# Side-chain variants of a minibinder against a Sphingobacterium response regulator

The target is a response regulator receiver protein from Sphingobacterium, or possibly one domain of it.

Target sequence: MDAKKVIVCDDDRHILEVLKLIVEFSGAEVLVEDDSAKLFGRLNEDRPDLLIIDLWMPNLSGQEIISKIRMDDKMKNMYILCLSASDDGEEVAMRAGANQFLPKPFEMTDILQIIENNCRNIRASA

The binder is a helical miniprotein of 80 residues.

Starting design: MEELLRKLAAYDERMFEKLPPEIQAKAEAIRERFEAMVESNASVEEMRRYAARQRRNKPLKHFALIQLVIKRELQRQRQQ

Computed backbone of the complex, before any changes:
Amino acid sequence: MDAKKVIVCDDDRHILEVLKLIVEFSGAEVLVEDDSAKLFGRLNEDRPDLLIIDLWMPNLSGQEIISKIRMDDKMKNMYILCLSASDDGEEVAMRAGANQFLPKPFEMTDILQIIENNCRNIRASA
Amino acid sequence: MEELLRKLAAYDERMFEKLPPEIQAKAEAIRERFEAMVESNASVEEMRRYAARQRRNKPLKHFALIQLVIKRELQRQRQQ
């Protein structure tokens, strides 16, 4: 069985561990990245079915990374879930090109449902 | 879900055990406060606001956030 792949990028190592456990529970493969500057190169090497990305990170913001993904012909259709604690996070994330937004703190069942919908949908359409 | 919650609780306990003893007392108080909020069916907003206040104390920042994630799911299960 080919497992779906999820990449999670957040500079908070503890949030990454929580998200890693949730994604592993879903049955998907997970790769975590705590350095936003490395993320775009990793996406080129190891394209996920779902990217979960924090909006506010040092160095490169989630907004900047999402915009670069949408401009790349090979990655522009990637499903992107953006997380943020900021009041205007949803507007910023959706304007940058995210497919979905969840506020922090997030609920585990919302994460699990997004993984199921997008991993199953991607497999079904292929 | 019970397996995922057990793994999250184990991670939370490992974080707790690594805290200095004086910080552990504060972390226990946070855990007890969240337990009381679950028992009293506190609103999501109240629980999130409490977690936000704890972020000001850097050794406890991530502990409070992990507690919120676990306890909010436990509260949701109790309401069903």

The site includes a target helix that runs from polar His14 and Glu17 to nonpolar Val18, Leu21, Ile22 and Phe25. Beside it, a target loop spanning Pro103 to Glu107 leads into Met108 and Thr109, with Ala85 and Asp87 on a nearby loop. At the start, binder helix 1 lies along the target helix, helix 3 reaches target Pro105, and helix 4 touches both regions.

All structures and outcomes here are computed predictions, with no lab measurement behind them.

## Round 1: Ile70→Tyr

Should Ile70→Tyr be adopted, the target is predicted to be held more weakly. Ile70, on binder helix 4, has no steady contact with the target, and the tyrosine variant cannot be placed reliably. The larger ring may disturb the binder's own packing, but the contacts offer no explanation. The starting design remains the best design so far.

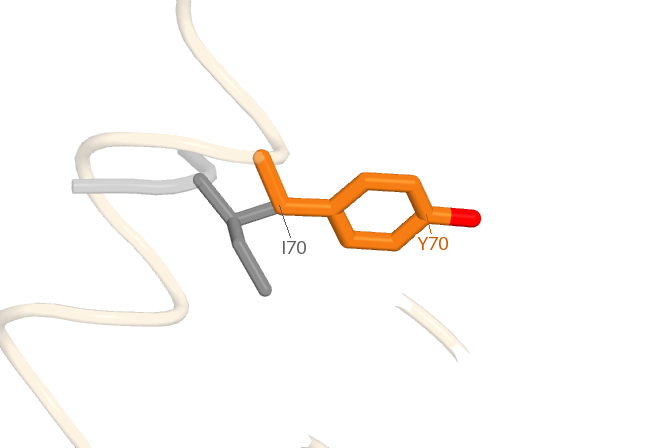
Binder Ile70→Tyr, with the old side chain in gray and the new in orange; target residues, blue in close-ups, are too distant to appear here. Only one of the repeated predictions is pictured each time, with dashes for its possible hydrogen bonds; a bond that most other predictions lack is treated as absent in the text.

## Round 2: Arg48→Thr

I'd call Arg48→Thr a predicted loser for binding the target. From binder helix 3, Arg48 rests against target Pro105 and hydrogen-bonds to its backbone. Threonine is probably too short to do the same, and it is less suited to a helix. The variant's position on the target is uncertain, so this reading is tentative. Arg48 stays.

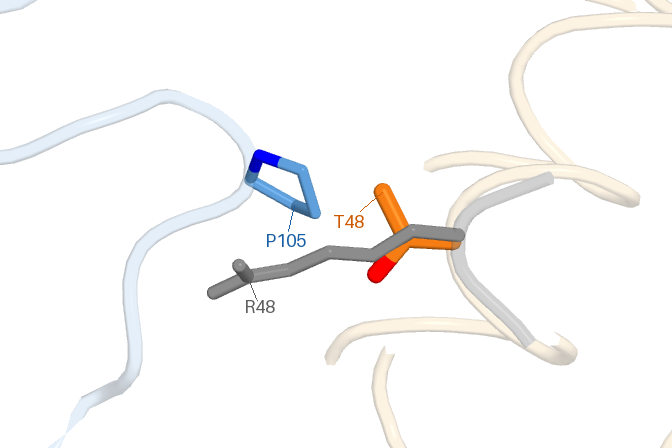
Binder Arg48→Thr near target Pro105, with the variant laid onto the earlier design's pose.

## Round 3: Arg55→Met

All told, the Arg55→Met variant is predicted to bind the target far more strongly. Arg55, on binder helix 3, only grazes target Ala85, whereas methionine settles against target Pro105. A flexible, uncharged side chain plausibly makes a better partner for the nonpolar proline ring.

Elsewhere, binder Leu8 trades target Met108 for Leu21, and binder Arg72 adds packing against target Glu107, so some of the gain may come from a wider adjustment of the interface. Met55 is carried forward.

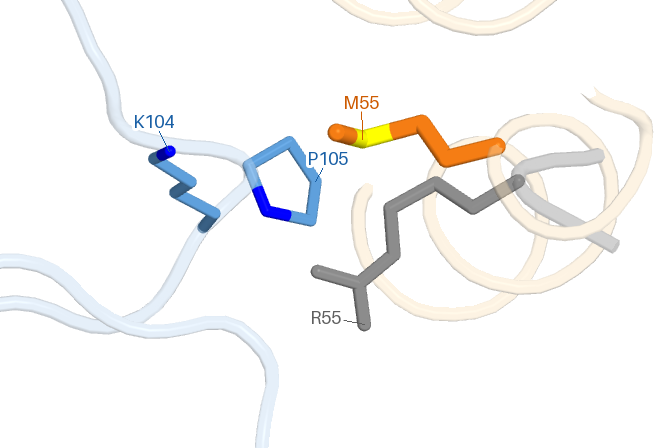
Binder Arg55→Met beside target Lys104 and Pro105, with the old binder laid onto the new pose.

## Round 4: Ala52→Arg

Following Ala52→Arg, this binder is expected to bind about as tightly as the best design so far. Ala52, on binder helix 3, touches target Pro105. Arginine keeps that contact and adds a salt bridge to target Asp87. An exposed charge pair may only just repay the cost of shedding water and fixing a long side chain in place. The mutation is not kept.

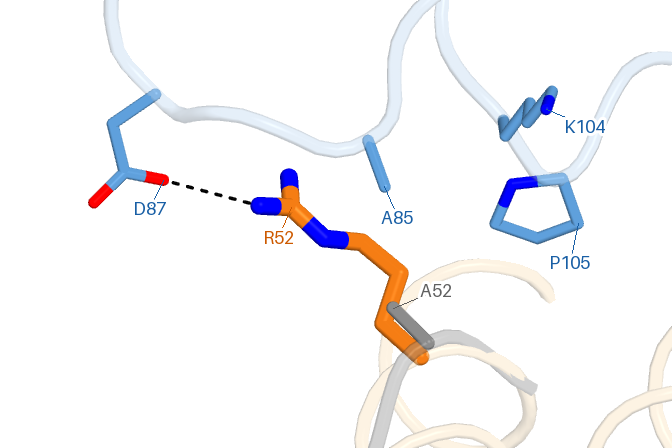
Binder Ala52→Arg with target Ala85, Asp87, Lys104 and Pro105.

## Round 5: Leu4→Ser

In silico, Leu4→Ser should sharply lower affinity for the target. Leu4, on binder helix 1, sits among target Leu21, Ile22, Phe25 and Met108, while serine reaches only Phe25. A small polar side chain leaves most of this hydrophobic patch uncovered, which likely loosens this end of the helix. Leu4 stays.

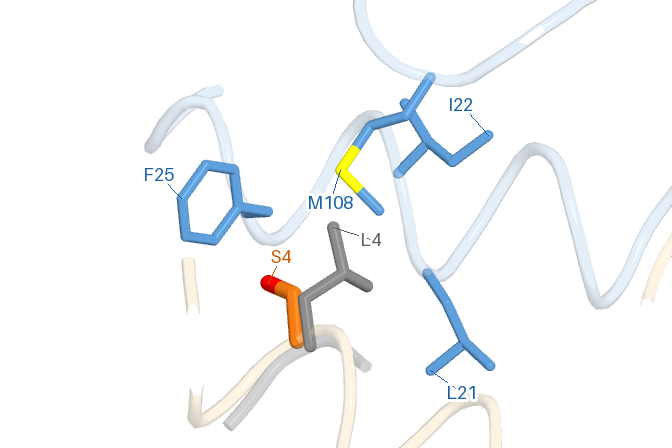
Binder Leu4→Ser among target Leu21, Ile22, Phe25 and Met108.

## Round 6: Leu68→Phe

Should Leu68→Phe be adopted, the target is predicted to be held more tightly. Leu68, on binder helix 4, meets only target Pro105, but phenylalanine extends across target Pro105, Phe106 and Glu107. The broad, flat ring seems to cover this loop better than a branched side chain. Binder Arg48 also gains packing against target Pro105, and binder Leu65 against target Val18. Phe68 joins Met55 in the best design so far.

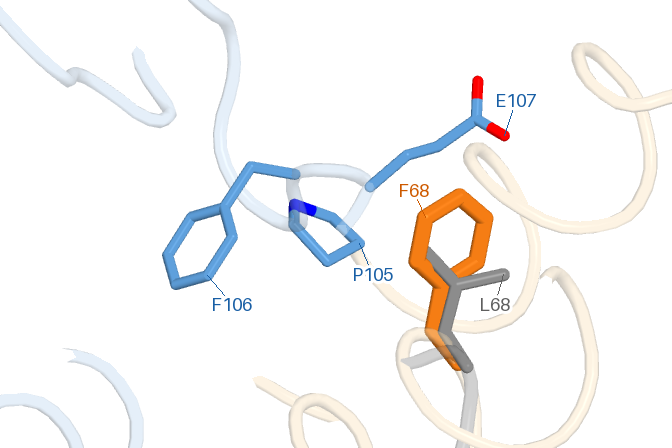
Binder Leu68→Phe alongside target Pro105, Phe106 and Glu107.

## Round 7: Leu65→Met

I'd call Leu65→Met neutral for predicted binding. Leu65, on binder helix 4, contacts target Ile15, Val18 and Phe106. Methionine keeps the first two and exchanges Phe106 for Pro105, while binder Tyr11 gains packing against target His14. This looks like an even trade between nonpolar side chains of similar size. Leu65 is retained.

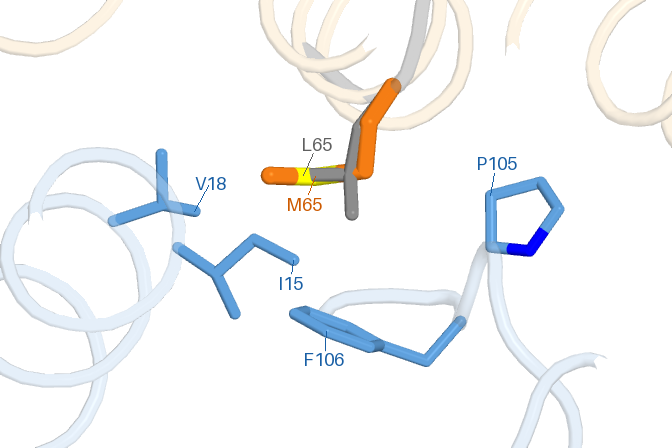
Binder Leu65→Met with target Ile15, Val18, Pro105 and Phe106.

## Round 8: His62→Arg

All told, the His62→Arg variant is modelled as binding the target much as before. His62, on binder helix 4, leans against target His14. Arginine does so too and adds a hydrogen bond to it. That bond may simply replace one made with water, leaving little net benefit. His62 stays.

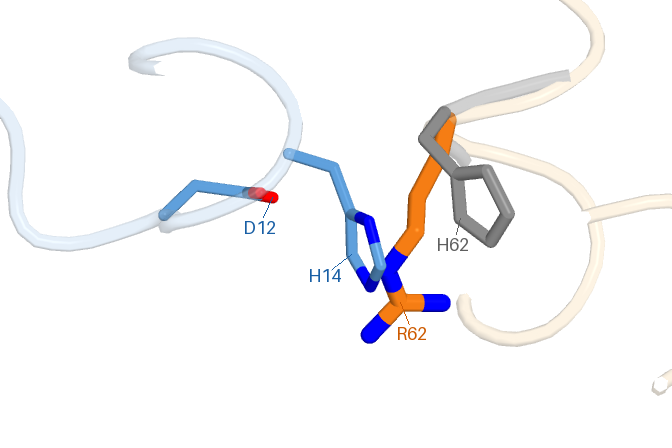
Binder His62→Arg near target Asp12 and His14.

## Round 9: Met15→Tyr

Following Met15→Tyr, this binder is expected to hold the target about as tightly as the best design so far. At this position on binder helix 1, both side chains lie against target His14. The aromatic ring and its hydroxyl find no new partner, which fits the unchanged outcome. Met15 is retained.

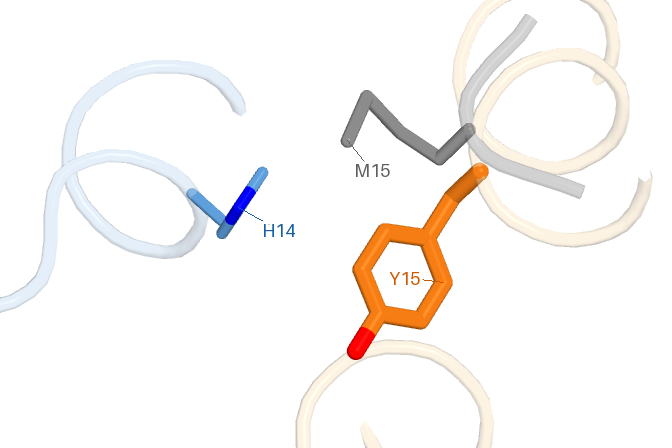
Binder Met15→Tyr beside target His14.

## Round 10: Ala52→Arg

In silico, Ala52→Arg, now made on the design carrying Phe68, should raise affinity for the target. Here binder Ala52 scarcely reaches target Pro105. Arginine stretches from helix 3 to lie against target Ala85 and hydrogen-bond to the backbone of target Lys104. Binder Tyr11 gains packing against target His14, while binder Arg48 loses a salt bridge to target Glu107.

The same mutation is neutral in round 4, where the arginine pairs with target Asp87. The two backgrounds differ only at binder position 68, so Phe68 may seat the target loop in a way that offers arginine better partners. Arg52 is carried forward with Met55 and Phe68.

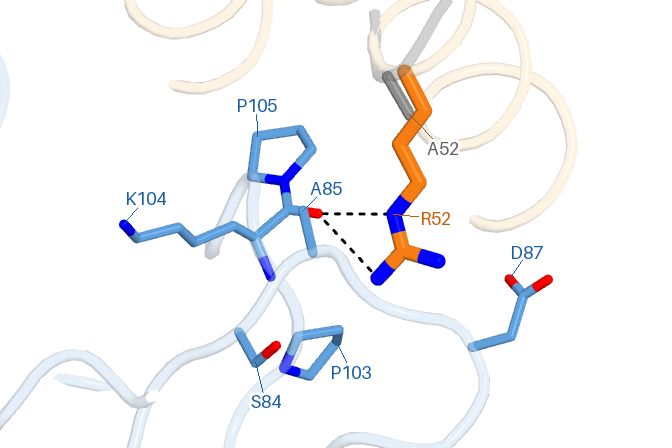
Binder Ala52→Arg with target Ser84, Ala85, Asp87, Pro103, Lys104 and Pro105.

## Round 11: Arg72→Lys

Should Arg72→Lys be adopted, the target is predicted to be held about equally tightly. Arg72, on binder helix 4, rests against target Glu107 and forms a salt bridge with it. Lysine keeps the packing without the bridge. A positive charge nearby may be enough, especially as binder Arg76 also pairs with this glutamate. Arg72 stays.

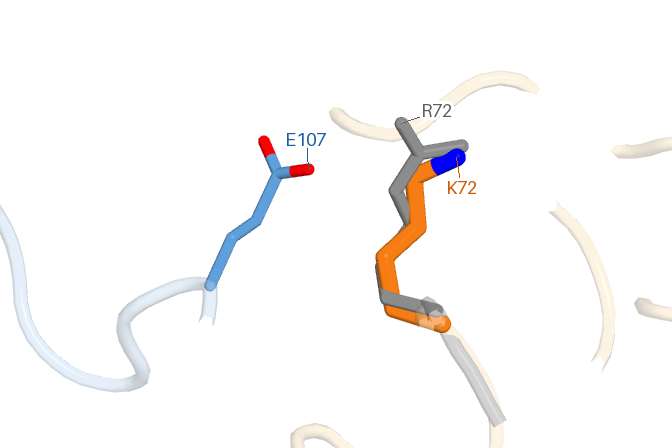
Binder Arg72→Lys next to target Glu107.

## Round 12: Val69→Leu

I'd call Val69→Leu a loser for computed binding. On binder helix 4, either residue touches target Phe106 and Met108, so the contact changes lie elsewhere. Binder Leu5 and Leu8 gain contact with target Met108, binder Met1 leaves target Phe25 and Met108, and binder Tyr11 loses its packing against target His14. The extra carbon may crowd a snug spot and shift how helix 1 sits. Val69 is retained.

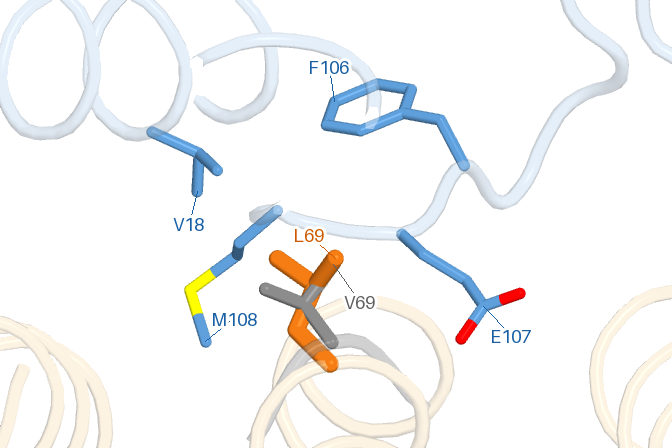
Binder Val69→Leu with target Val18, Phe106, Glu107 and Met108.

## Round 13: Leu8→Asp

All told, the Leu8→Asp variant is predicted to bind the target far more weakly. Leu8, on binder helix 1, covers target Val18 and Leu21. Aspartate gives up both and touches target Met108 instead. A carboxylate is costly to take out of water, and this nonpolar surface probably offers little in return.

The changes spread: binder Met1 loses target Phe25 and Met108, and binder Met55 loses target Pro105. New contacts from binder Leu5 to target Met108 and from binder Arg48 to target Glu107 evidently do not compensate. Leu8 stays.

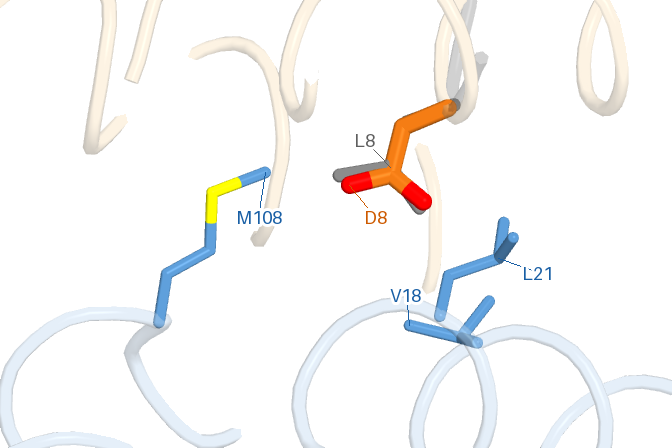
Binder Leu8→Asp near target Val18, Leu21 and Met108.

## Round 14: Val44→Pro

Following Val44→Pro, this binder is expected to bind about as tightly as the best design so far. Both residues merely brush target Glu107, and binder Arg48 regains its salt bridge to that glutamate. Proline often disrupts helices, but this position lies near the beginning of binder helix 3, where it is probably easier to accommodate. Val44 is retained.

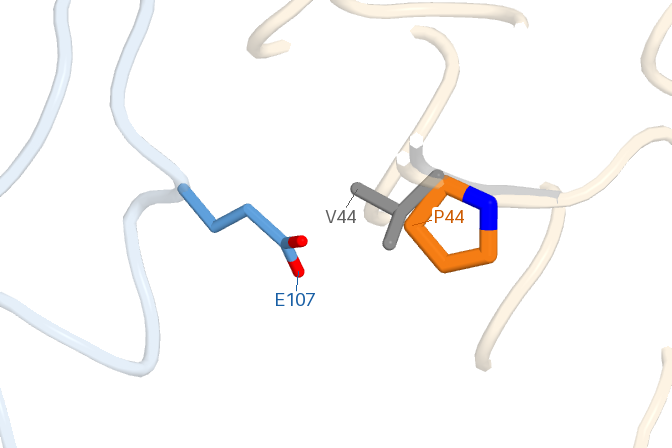
Binder Val44→Pro near target Glu107.

## Round 15: Arg76→Lys

In silico, Arg76→Lys should leave affinity for the target about the same. Arg76, on binder helix 4, forms a salt bridge with target Glu107 and both hydrogen-bonds to and rests against target Thr109. Lysine preserves the two polar links, which may be what matters here. The packing against Thr109 disappears at little apparent cost, as does that of binder Met1 against target Phe25 and of binder Tyr11 and Met15 against target His14. Arg76 stays.

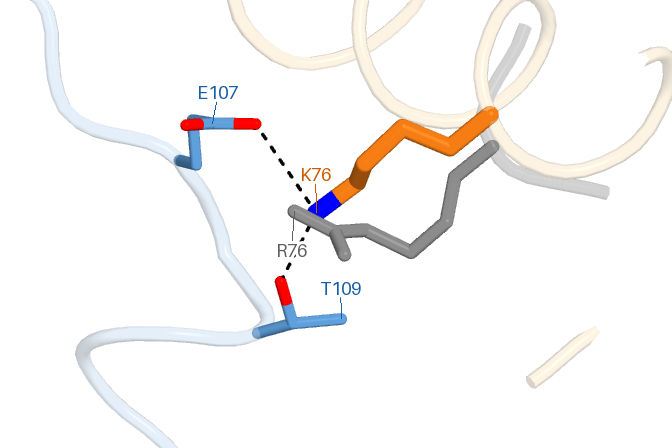
Binder Arg76→Lys with target Glu107 and Thr109.

## Round 16: Ala51→Lys

Should Ala51→Lys be adopted, the target is predicted to be held much more weakly. Ala51, on binder helix 3, lies against target Pro105. Lysine still touches the proline, but binder Met55 no longer does. Binder Met1 and Tyr11 also lose packing against target Phe25 and His14, respectively, although binder Val69 gains target Val18. A long, charged side chain likely fits poorly where a methyl group lets the helix approach closely. Ala51 is retained.

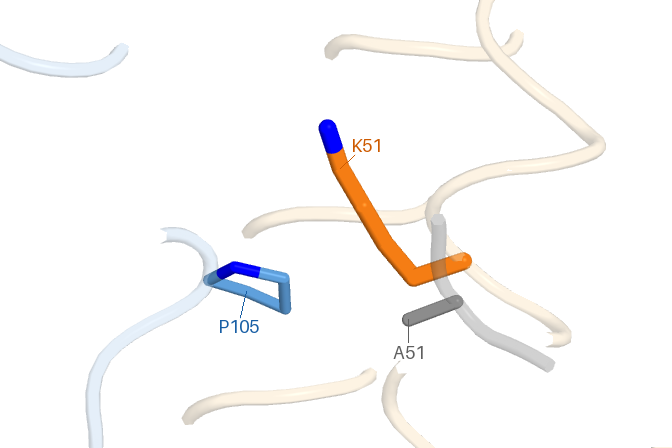
Binder Ala51→Lys beside target Pro105.

## Round 17: Leu4→Phe

I'd call Leu4→Phe a predicted loser for binding the target. From binder helix 1, phenylalanine meets the same target residues as leucine: Leu21, Ile22, Phe25 and Met108. However, binder Leu8 loses target Val18 and binder Val69 loses target Met108, as though the ring props the surfaces apart. Taken with the larger loss for serine, this suggests that the patch needs both a nonpolar side chain and a matching size. Leu4 stays.

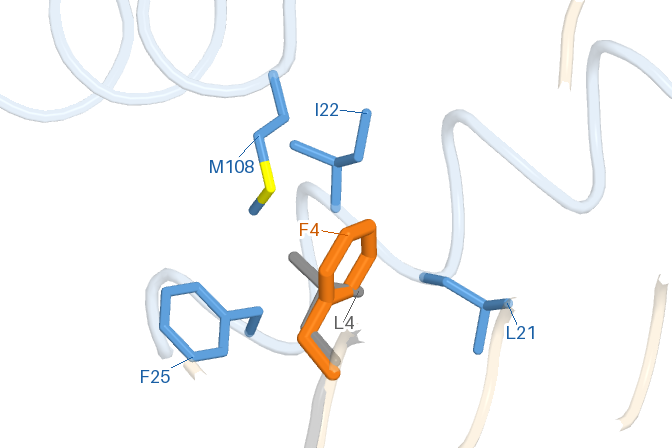
Binder Leu4→Phe among target Leu21, Ile22, Phe25 and Met108.

## Round 18: Met1→Ser

All told, the Met1→Ser variant shows no clear change in modelled binding. Met1, ahead of binder helix 1, touches target Phe25 and Met108, while serine only skims Phe25. Binder Leu5 picks up target Met108, and binder His62 loses a hydrogen bond to target Asp12. The chain end may be too mobile to contribute much, or Leu5 may fill in for it. Met1 is retained.

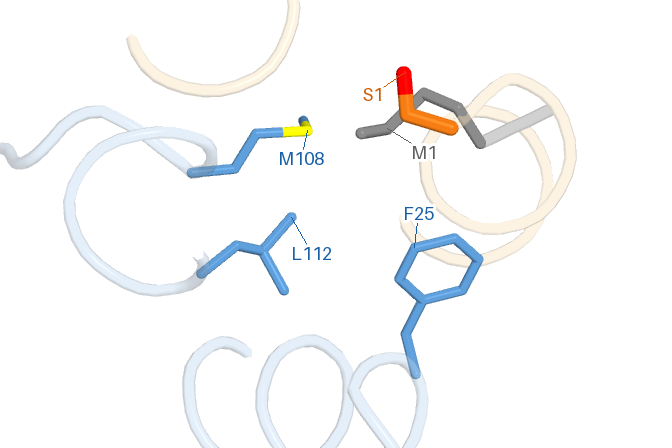
Binder Met1→Ser near target Phe25, Met108 and Leu112.

## Round 19: Phe68→Ile

Following Phe68→Ile, this binder is expected to bind the target less tightly. Phe68, on binder helix 4, spans target Pro105, Phe106 and Glu107, but isoleucine reaches only Pro105, as leucine does. Binder Arg48 loses packing against target Pro103 and Pro105, and binder Ala51 also leaves Pro105, though binder Arg52 gains it. Both branched side chains fall short of phenylalanine, which supports the idea that the ring's reach matters. Phe68 stays.

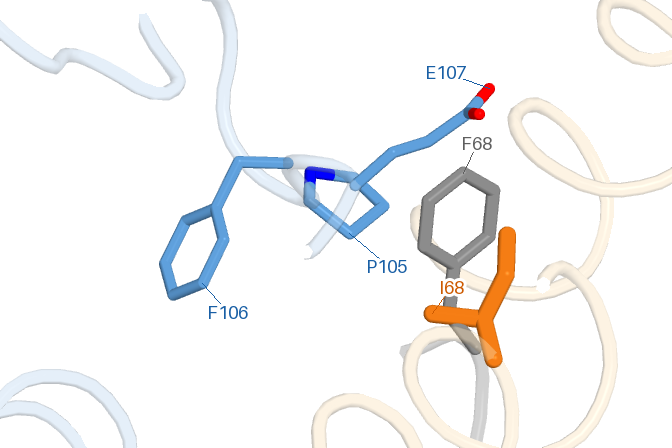
Binder Phe68→Ile alongside target Pro105, Phe106 and Glu107.

## The best design overall

The best design is the one from round 10, carrying Ala52→Arg/Arg55→Met/Leu68→Phe. It is predicted to bind far more strongly than the starting design, and its interface is modelled with confidence.

Final sequence: MEELLRKLAAYDERMFEKLPPEIQAKAEAIRERFEAMVESNASVEEMRRYARRQMRNKPLKHFALIQFVIKRELQRQRQQ

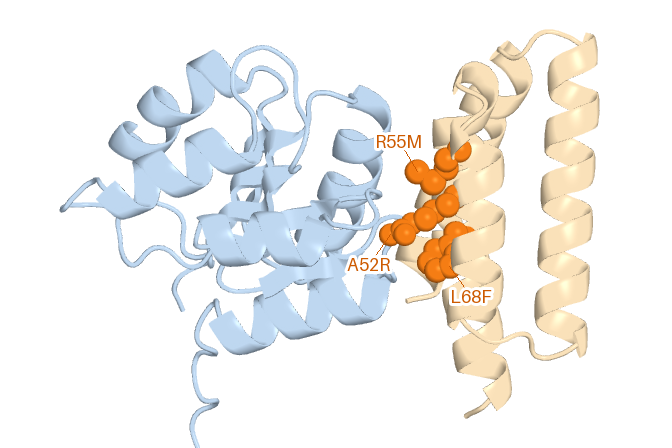
The final complex, with the target in pale blue, the binder in pale orange and the side chains that differ from the start as orange spheres.

## What this target wants from a binder

The predictions favor close, largely nonpolar packing around target Pro105 and its loop. On the binder, that means methionine at 55, an aromatic ring at 68 and a small residue at 51. Binder Arg48 and Arg52 add hydrogen bonds to the loop's backbone, although Arg52 shows a benefit only with Phe68 present.

On the hydrophobic surface formed by target Val18, Leu21, Ile22, Phe25, Phe106 and Met108, the predictions favor aliphatic side chains of matching size: binder Leu4, Leu8 and Val69.

Other binder positions allow more freedom. Lysine serves about as well as arginine at 72 or 76, facing target Glu107, and the substitutions tried at 1, 15, 44, 62 and 65 are each roughly neutral.

The predictions argue against a small polar residue at binder position 4, a negative charge at 8, a long charged residue at 51, extra bulk at 4 or 69, and a branched aliphatic residue in place of the ring at 68. Threonine at 48 and tyrosine at 70 are also disfavored, though their structural effects are uncertain.